# A nanobody against a bacterial nucleotidyltransferase domain protein

The starting design is a 122-residue nanobody that sets all three CDR loops against a bacterial nucleotidyltransferase domain protein. Its structures and binding changes come from a computational model that assesses predicted interfaces, not from measurement.

Target sequence: MAEQISERLIEELKEVVTEFLRDYDVKVILFGSRARKDHHTGSDIDIGLIPYSVLDQSIITLLREKVEQLNIPYKVEIIDFSKTSKSFQKEALKEAVIWKD

Starting nanobody: QVQLVESGGGLVQAGGSLRLSCAASGRSLIYYDMGWFRQAPGKERDIVAAIYGIDDDLYYADSVKGRFTISRDNAKNTVYLQMNSLKPEDTAVYYCNAVDIVTGYVPGSGSWGQGTQVTVSS

Computed backbone of the complex, before any changes:
């Protein structure tokens, strides 16, 4: 029951994020424990943004506000990969599930 | 999606050097595996050198090890092939190739340039 509800909320989140970013040259991934399927019910939802061209920080701020309006009962992390280390990116990409190409 | 333009080819005497450039437009090359391939007349297109992954792991074909150096300049969005101690058997059209590392390799999915001719005379 809780696992099926969690999966439905994640699919809704995926649709909101990918539609918001549809006109930007940015790939969107799910990573972390939920991508590996080794999470607990209360685990964070880790979303990676991988910009292939410049993505204005204000767009990311608006996206975070949009996601907060969904009232998802888990912590949603939206990570701008252009601001992360190479080692972080390498580890995240090993497990990533692509939400938007 | 990413557009690639090779340059720097030409005619050179054996023992000489050339530097090939592969300039990219449309997208940053940061998230791409990059490679140089070559095709001699009547032959298949063969890998020469590559830069893989975010860590820039390097590969060289045995026939070019110690003579060729692949490098990347992310600020210029360009990949280079420094070719030293050139031999007549290096004569070929050289192609740049880019494969998106986030989506992974899919046969036929990479981007190719139009090629640049390298001719090494004896």
């Amino acid at each position: 029951m809780a696992e099926q509800i969690s999966e439905r909320l994640i699919e809704e989140l995926k649709e909101v994020v990918t539609e918001f970013l549809r006109d930007y040259d940015v790939k969107v991934i799910l990573f972390g424990s939920r991508a590996r399927k080794d999470h607990h019910t209360g685990s964070d939802i880790d979303i990676g943004l991988i910009p292939y061209s410049v993505l204005d920080q204000s767009i990311i701020t608006l996206l975070r506000e949009k996601v907060e309006q969904l009232n998802i009962p888990y912590k949603v992390e939206i990570i701008d990969f252009s601001k992360t280390s190479k080692s972080f990116q390498k580890e995240a990409l090993k497990e990533a599930v692509i939400w938007k190409d | 999606q990413v557009q690639l333009v090779e340059s720097g080819g030409g005619l050179v005497q054996a023992g000489g050097s050339l530097r090939l450039s592969c300039a990219a437009s449309g997208r940053s090359l940061i998230y791409y595996d990059m490679g140089w391939f070559r095709q001699a007349p009547g032959k298949e297109r063969d890998i020469v050198a590559a830069i893989y992954g975010i860590d820039d792991d390097l590969y060289y074909a045995d026939s070019v090890k110690g003579r060729f150096t692949i490098s990347r300049d992310n600020a210029k969005n360009t990949v280079y092939l420094q070719m030293n101690s050139l031999k007549p058997e290096d004569t070929a059209v050289y192609y740049c190739n880019a494969v998106d590392i986030v989506t992974g390799y899919v046969p036929g999915s990479g981007s190719w340039g139009q090629g640049t001719q390298v001719t090494v005379s004896s």

Numbering runs sequentially along each chain, without an antibody scheme. CDR1 gathers around target Tyr52, a loop residue: binder Arg27, Tyr31 and Tyr32 rest against it, and binder Ser28 pairs with its backbone. Binder Arg27 also forms a salt bridge with target Asp25.

In CDR2, Ile54 and Asp55 meet the target helix carrying Lys86, Gln89 and Lys90. In CDR3, Asp100 forms a salt bridge with target Lys27 and a hydrogen bond with target Tyr52, while Val102 lies against target Lys27 and Ile50.

Each candidate mutates the best nanobody so far, called the template.

## CDR1 and the helix-facing side of CDR2

For the Tyr31→Trp, Tyr105→Arg candidate, the interface is predicted to bind far better. Trp31 keeps the tyrosine's contacts with target Ile50 and Tyr52, reaches target Phe81 and Gln89, and hydrogen-bonds to the backbone of target Pro51. An indole offers both a broader face and an NH donor.

Binder position 105 has no lasting contact before or after, so tryptophan is the likelier cause, though the two mutations are not separated. Both enter the template.

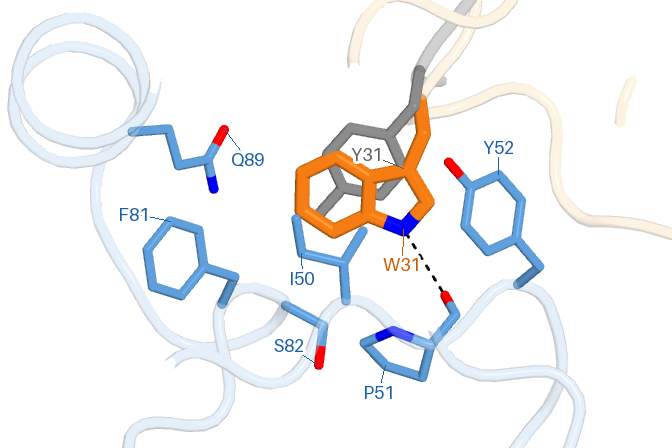
Tyr31→Trp, with the old side chain gray, the new one orange, and target Ile50, Pro51, Tyr52, Phe81, Ser82 and Gln89 blue. These views use one predicted model apiece and draw its polar contacts as dashes; the discussion ignores those that don't recur across predictions.

Ile54→Met with Asp100→Asn, when placed in the template, shifts predicted binding very unfavorably. In the template, Ile54 touches target Lys90 and Leu93, and Asp100 pairs with target Lys27. Neutral asparagine cannot keep that salt bridge, which may matter, but the candidate has no reliable placement from which to read new contacts.

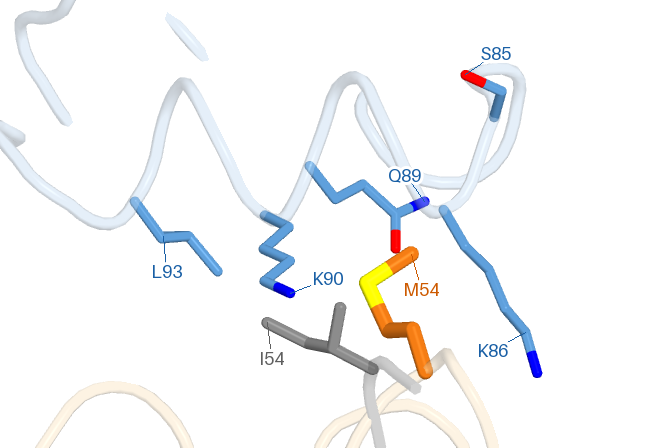
Ile54→Met, overlaid on the template's pose, near target Lys86, Gln89, Lys90 and Leu93.

Gly26→Arg with Ile54→Leu versus the template: the predicted advantage goes to the candidate, and both mutations carry forward. Leu54 adds target Gln89 to the contacts with Lys90 and Leu93. The backbone of binder Gly53 gains a hydrogen bond to target Lys86, while binder Asp55 loses its packing against target Lys90. Binder position 26 only grazes target Asp25 either way, so the gain may reflect leucine's branching fitting the helix better.

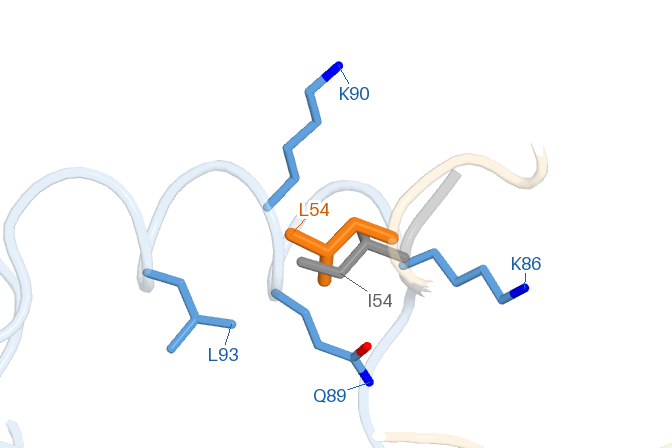
Ile54→Leu beside target Lys86, Gln89, Lys90 and Leu93.

## Around target Asp25, Lys27 and Tyr52

With Arg27→Lys and Asp100→Leu, the nanobody is expected to bind far worse. No dependable pose emerges. Lysine keeps the positive charge that binder Arg27 offers target Asp25, though with shorter reach. Leucine can replace neither the salt bridge to target Lys27 nor the hydrogen bond to target Tyr52, and either mutation could contribute.

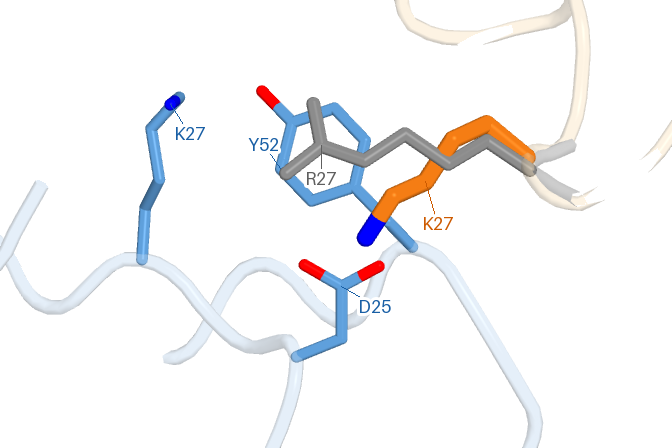
Binder Arg27→Lys, overlaid on the template's pose, with target Asp25, Lys27 and Tyr52.

Placing Arg27→Asn and Trp31→Tyr in the template shifts computed binding sharply for the worse. Asn27 loses the salt bridge to target Asp25, although binder Arg26 takes it over. Tyr31 hydrogen-bonds to target Gln89 but gives up target Pro51, Phe81 and Ser82, and the backbone bonds of binder Ser28 and Gly53 also disappear. A replacement salt bridge apparently cannot offset such widespread losses.

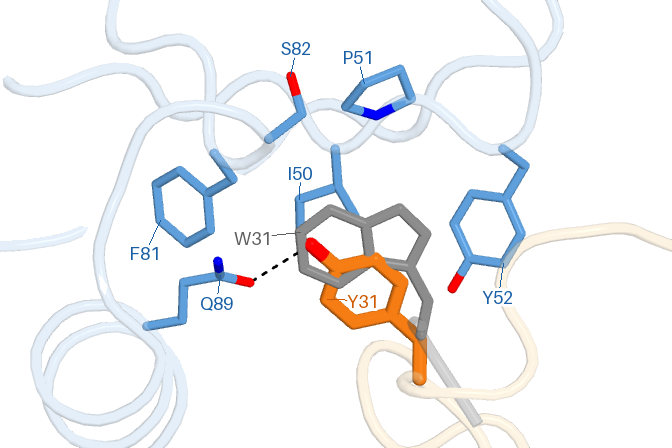
Trp31→Tyr among target Ile50, Pro51, Tyr52, Phe81, Ser82 and Gln89.

Ser28→Asn against the template is a predicted tie, so serine stays. Both residues make the same backbone hydrogen bond with target Tyr52. That bond uses no side-chain atoms, and the new amide adds no contact.

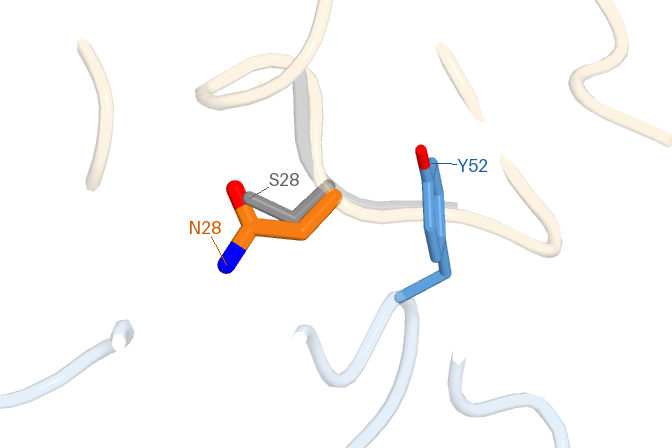
Ser28→Asn beside target Tyr52.

## The patch at target Ile50, Pro51 and Phe81

For the Trp31→Val, Thr103→Glu candidate, modelled binding is far worse. The template's Trp31 spans this patch and its Thr103 leans on target Lys27, but the candidate cannot be placed with confidence. Valine is probably too small to cover the same surface, though glutamate's share remains unknown.

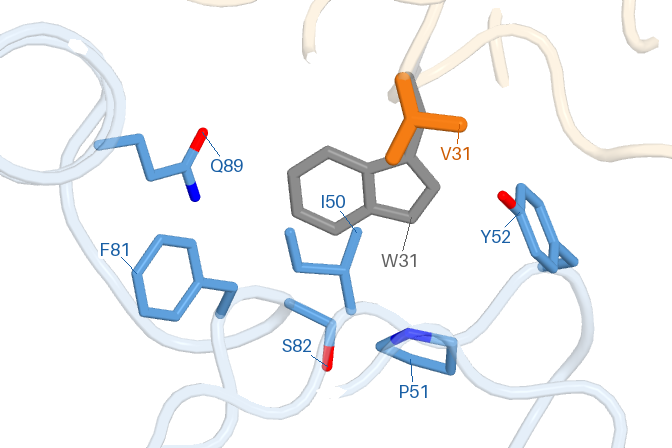
Trp31→Val with target Ile50, Pro51, Tyr52, Phe81, Ser82 and Gln89.

Trp31→Leu, introduced alone, moves predicted binding steeply downward. The pose is again uncertain, but here the loss belongs to one position. Leucine is hydrophobic yet lacks both the flat ring and the donor for the backbone of target Pro51, suggesting that nonpolar character alone is insufficient.

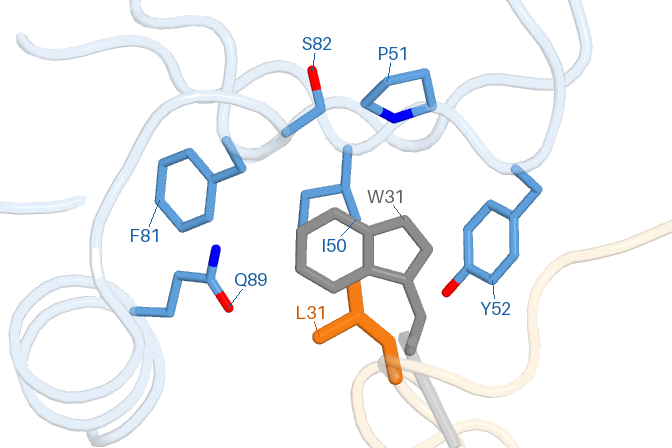
Trp31→Leu with target Ile50, Pro51, Tyr52, Phe81, Ser82 and Gln89.

## Target Tyr52 and the surrounding contacts

Gly53→Ala with Asp100→Glu versus the template: computed binding is about even, and neither mutation is kept. Ala53 retains the backbone bond to target Lys86, and Glu100 reproduces aspartate's contacts with target Lys27 and Tyr52. Binder Leu54 slips off target Leu93, while binder Arg27 and Arg72 no longer sit close to target lysines. A longer carboxylate seems tolerable in this pairing.

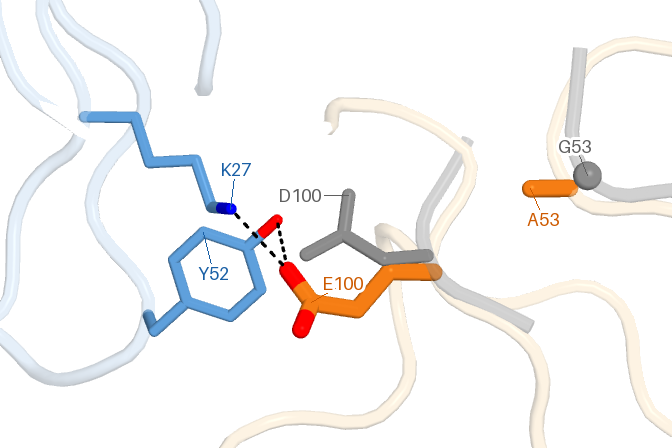
Asp100→Glu and Gly53→Ala, with target Lys27 and Tyr52.

Tyr32→Asn, placed in the template, shifts predicted binding very unfavorably. Binder Tyr32 rests against target Tyr52, whereas asparagine finds no stable partner, and binder Leu54 loses target Leu93. The aromatic contact looks modest but may help hold CDR1 in position.

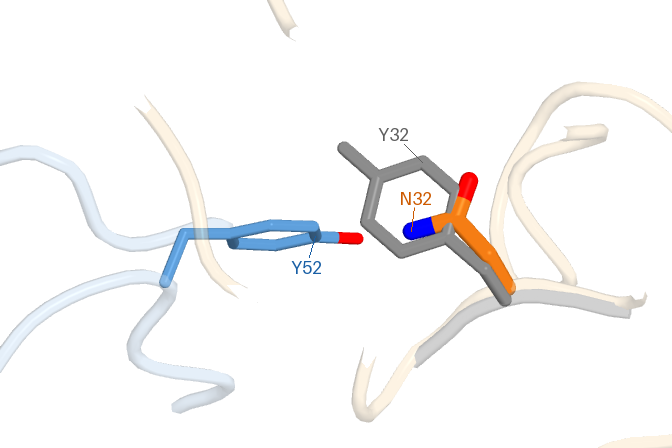
Tyr32→Asn beside target Tyr52.

For the Trp31→Arg, Val102→Ser candidate, the interface is expected to bind far worse. No trustworthy pose is found. Both original side chains cover target Ile50, and binder Val102 also touches target Lys27 and Ile98. A charge and a small hydroxyl plausibly suit this largely nonpolar surface poorly.

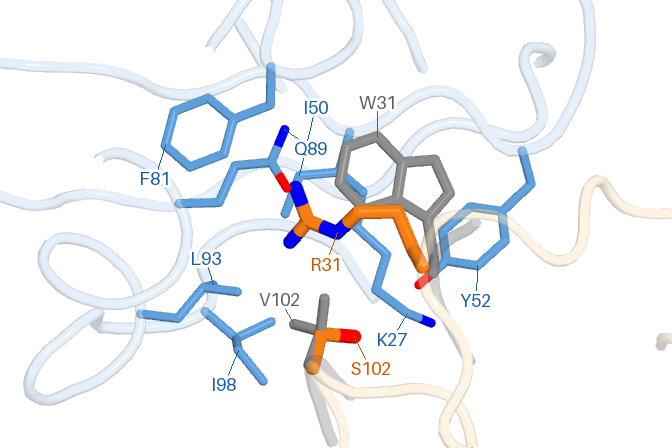
Trp31→Arg and Val102→Ser, overlaid on the template's pose, with target Lys27, Ile50, Tyr52, Phe81 and Ile98.

Adding Ser28→Arg and Asp100→Glu to the template greatly weakens modelled binding. The contacts do not explain why: Glu100 keeps aspartate's interactions, and Arg28 keeps the backbone bond to target Tyr52 while adding a bond to the backbone of target Pro51. Glutamate's earlier tie casts suspicion on arginine, but neither mutation is tested alone.

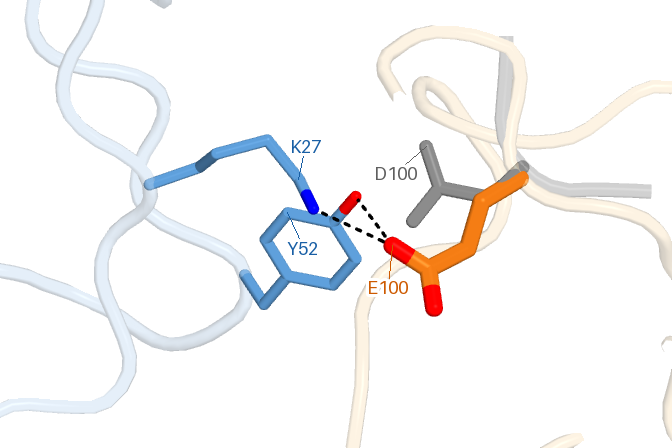
Asp100→Glu with target Lys27 and Tyr52.

Leu54→Asn with Asp100→Tyr versus the template: a large predicted advantage to the template. The candidate's position on the target is unresolved. Asparagine offers the helix less nonpolar surface than leucine, and tyrosine puts a bulky neutral ring where a carboxylate meets target Lys27, so both could hurt.

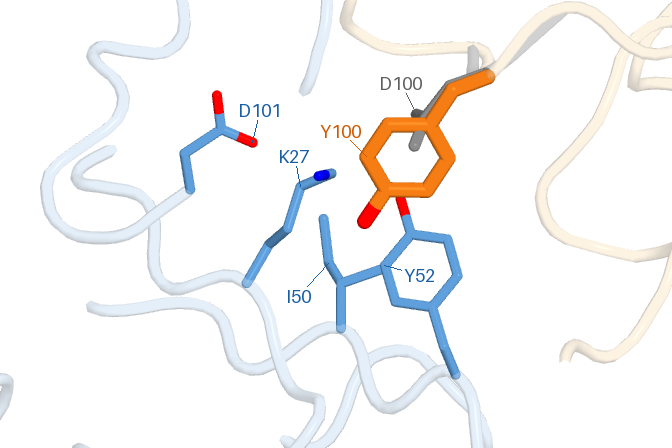
Asp100→Tyr, overlaid on the template's pose, with target Lys27, Ile50, Tyr52 and Asp101.

With Tyr32→Asp, the nanobody is predicted to bind far worse. Like asparagine, aspartate loses the contact with target Tyr52. Binder Arg27 also loses its salt bridge to target Asp25 and binder Leu54 leaves target Gln89, although binder Asp56 now touches target Lys86. Since neutral and charged replacements both suffer, the missing ring is the likely common cause.

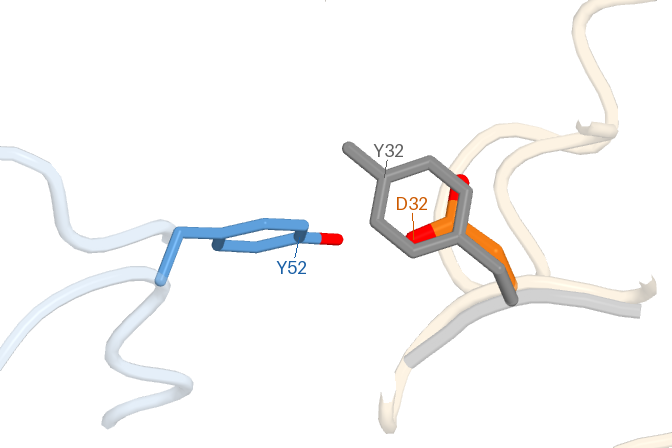
Tyr32→Asp beside target Tyr52.

Ser28→Thr, when placed in the template, shifts predicted binding favorably and is kept. Threonine preserves the backbone bond with target Tyr52 and also packs against that residue, plausibly through its extra methyl group. Elsewhere, binder Asp56 gains contact with target Lys86, and binder Leu54 loses target Leu93.

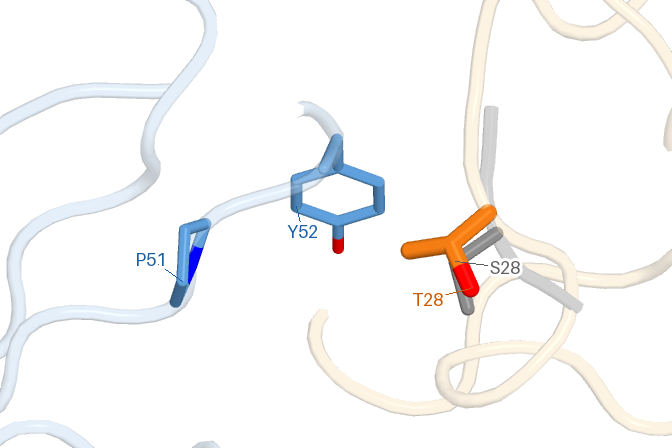
Ser28→Thr beside target Pro51 and Tyr52.

For the Tyr32→Trp, Asp100→Thr candidate, computed binding is far worse. Both original residues touch target Tyr52, and their replacements yield no convincing pose. Threonine cannot form the salt bridge to target Lys27, and tryptophan may crowd the site, but this pair cannot show whether a larger ring alone would be tolerated.

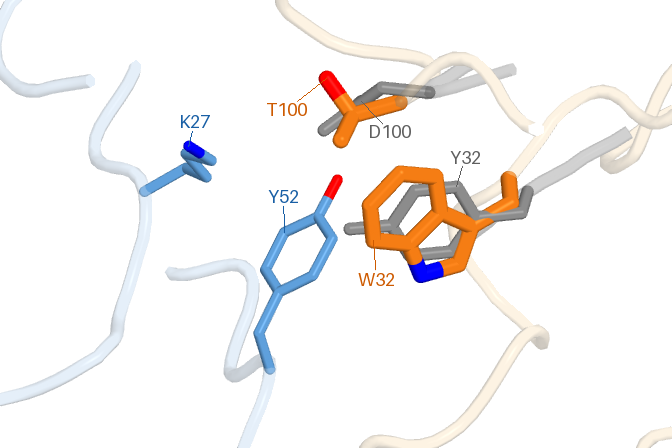
Asp100→Thr and Tyr32→Trp, with target Lys27 and Tyr52.

## The whole interface

The best design carries Gly26→Arg, Ser28→Thr, Tyr31→Trp, Ile54→Leu and Tyr105→Arg. Its interface is modelled with confidence, and it is predicted to bind far better than the starting nanobody.

Final nanobody: QVQLVESGGGLVQAGGSLRLSCAASRRTLIWYDMGWFRQAPGKERDIVAAIYGLDDDLYYADSVKGRFTISRDNAKNTVYLQMNSLKPEDTAVYYCNAVDIVTGRVPGSGSWGQGTQVTVSS

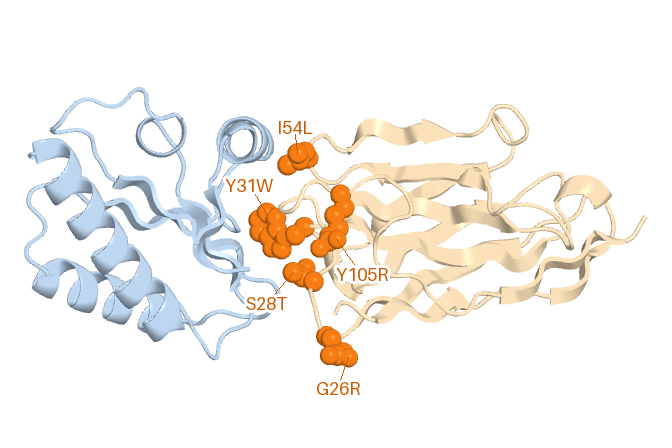
The final complex, with the target pale blue, the binder pale orange, and side chains that differ from the start as orange spheres.

The predictions favor a CDR1 built around target Tyr52 and the adjoining patch. This means tryptophan at binder position 31, for broad packing and a bond to the backbone of target Pro51, tyrosine at 32, and compact threonine at 28. Binder Arg27 supplies the salt bridge to target Asp25, though its contribution is never isolated.

In CDR3, they favor a carboxylate at 100, facing target Lys27 and Tyr52, and nonpolar valine at 102. In CDR2, they favor leucine at 54 against the helix, with binder Asp55 and Asp56 pairing with target Lys90 and Lys86. These preferences are less certain, since they rest on paired mutations or on contacts alone. Binder Arg26 and Arg105 have no demonstrated role in the gains.

The predictions disfavor replacing the indole at binder position 31 and putting a small polar residue at 32. Every candidate that removes the negative charge at 100 is also expected to bind far worse, as is the one carrying arginine at 28.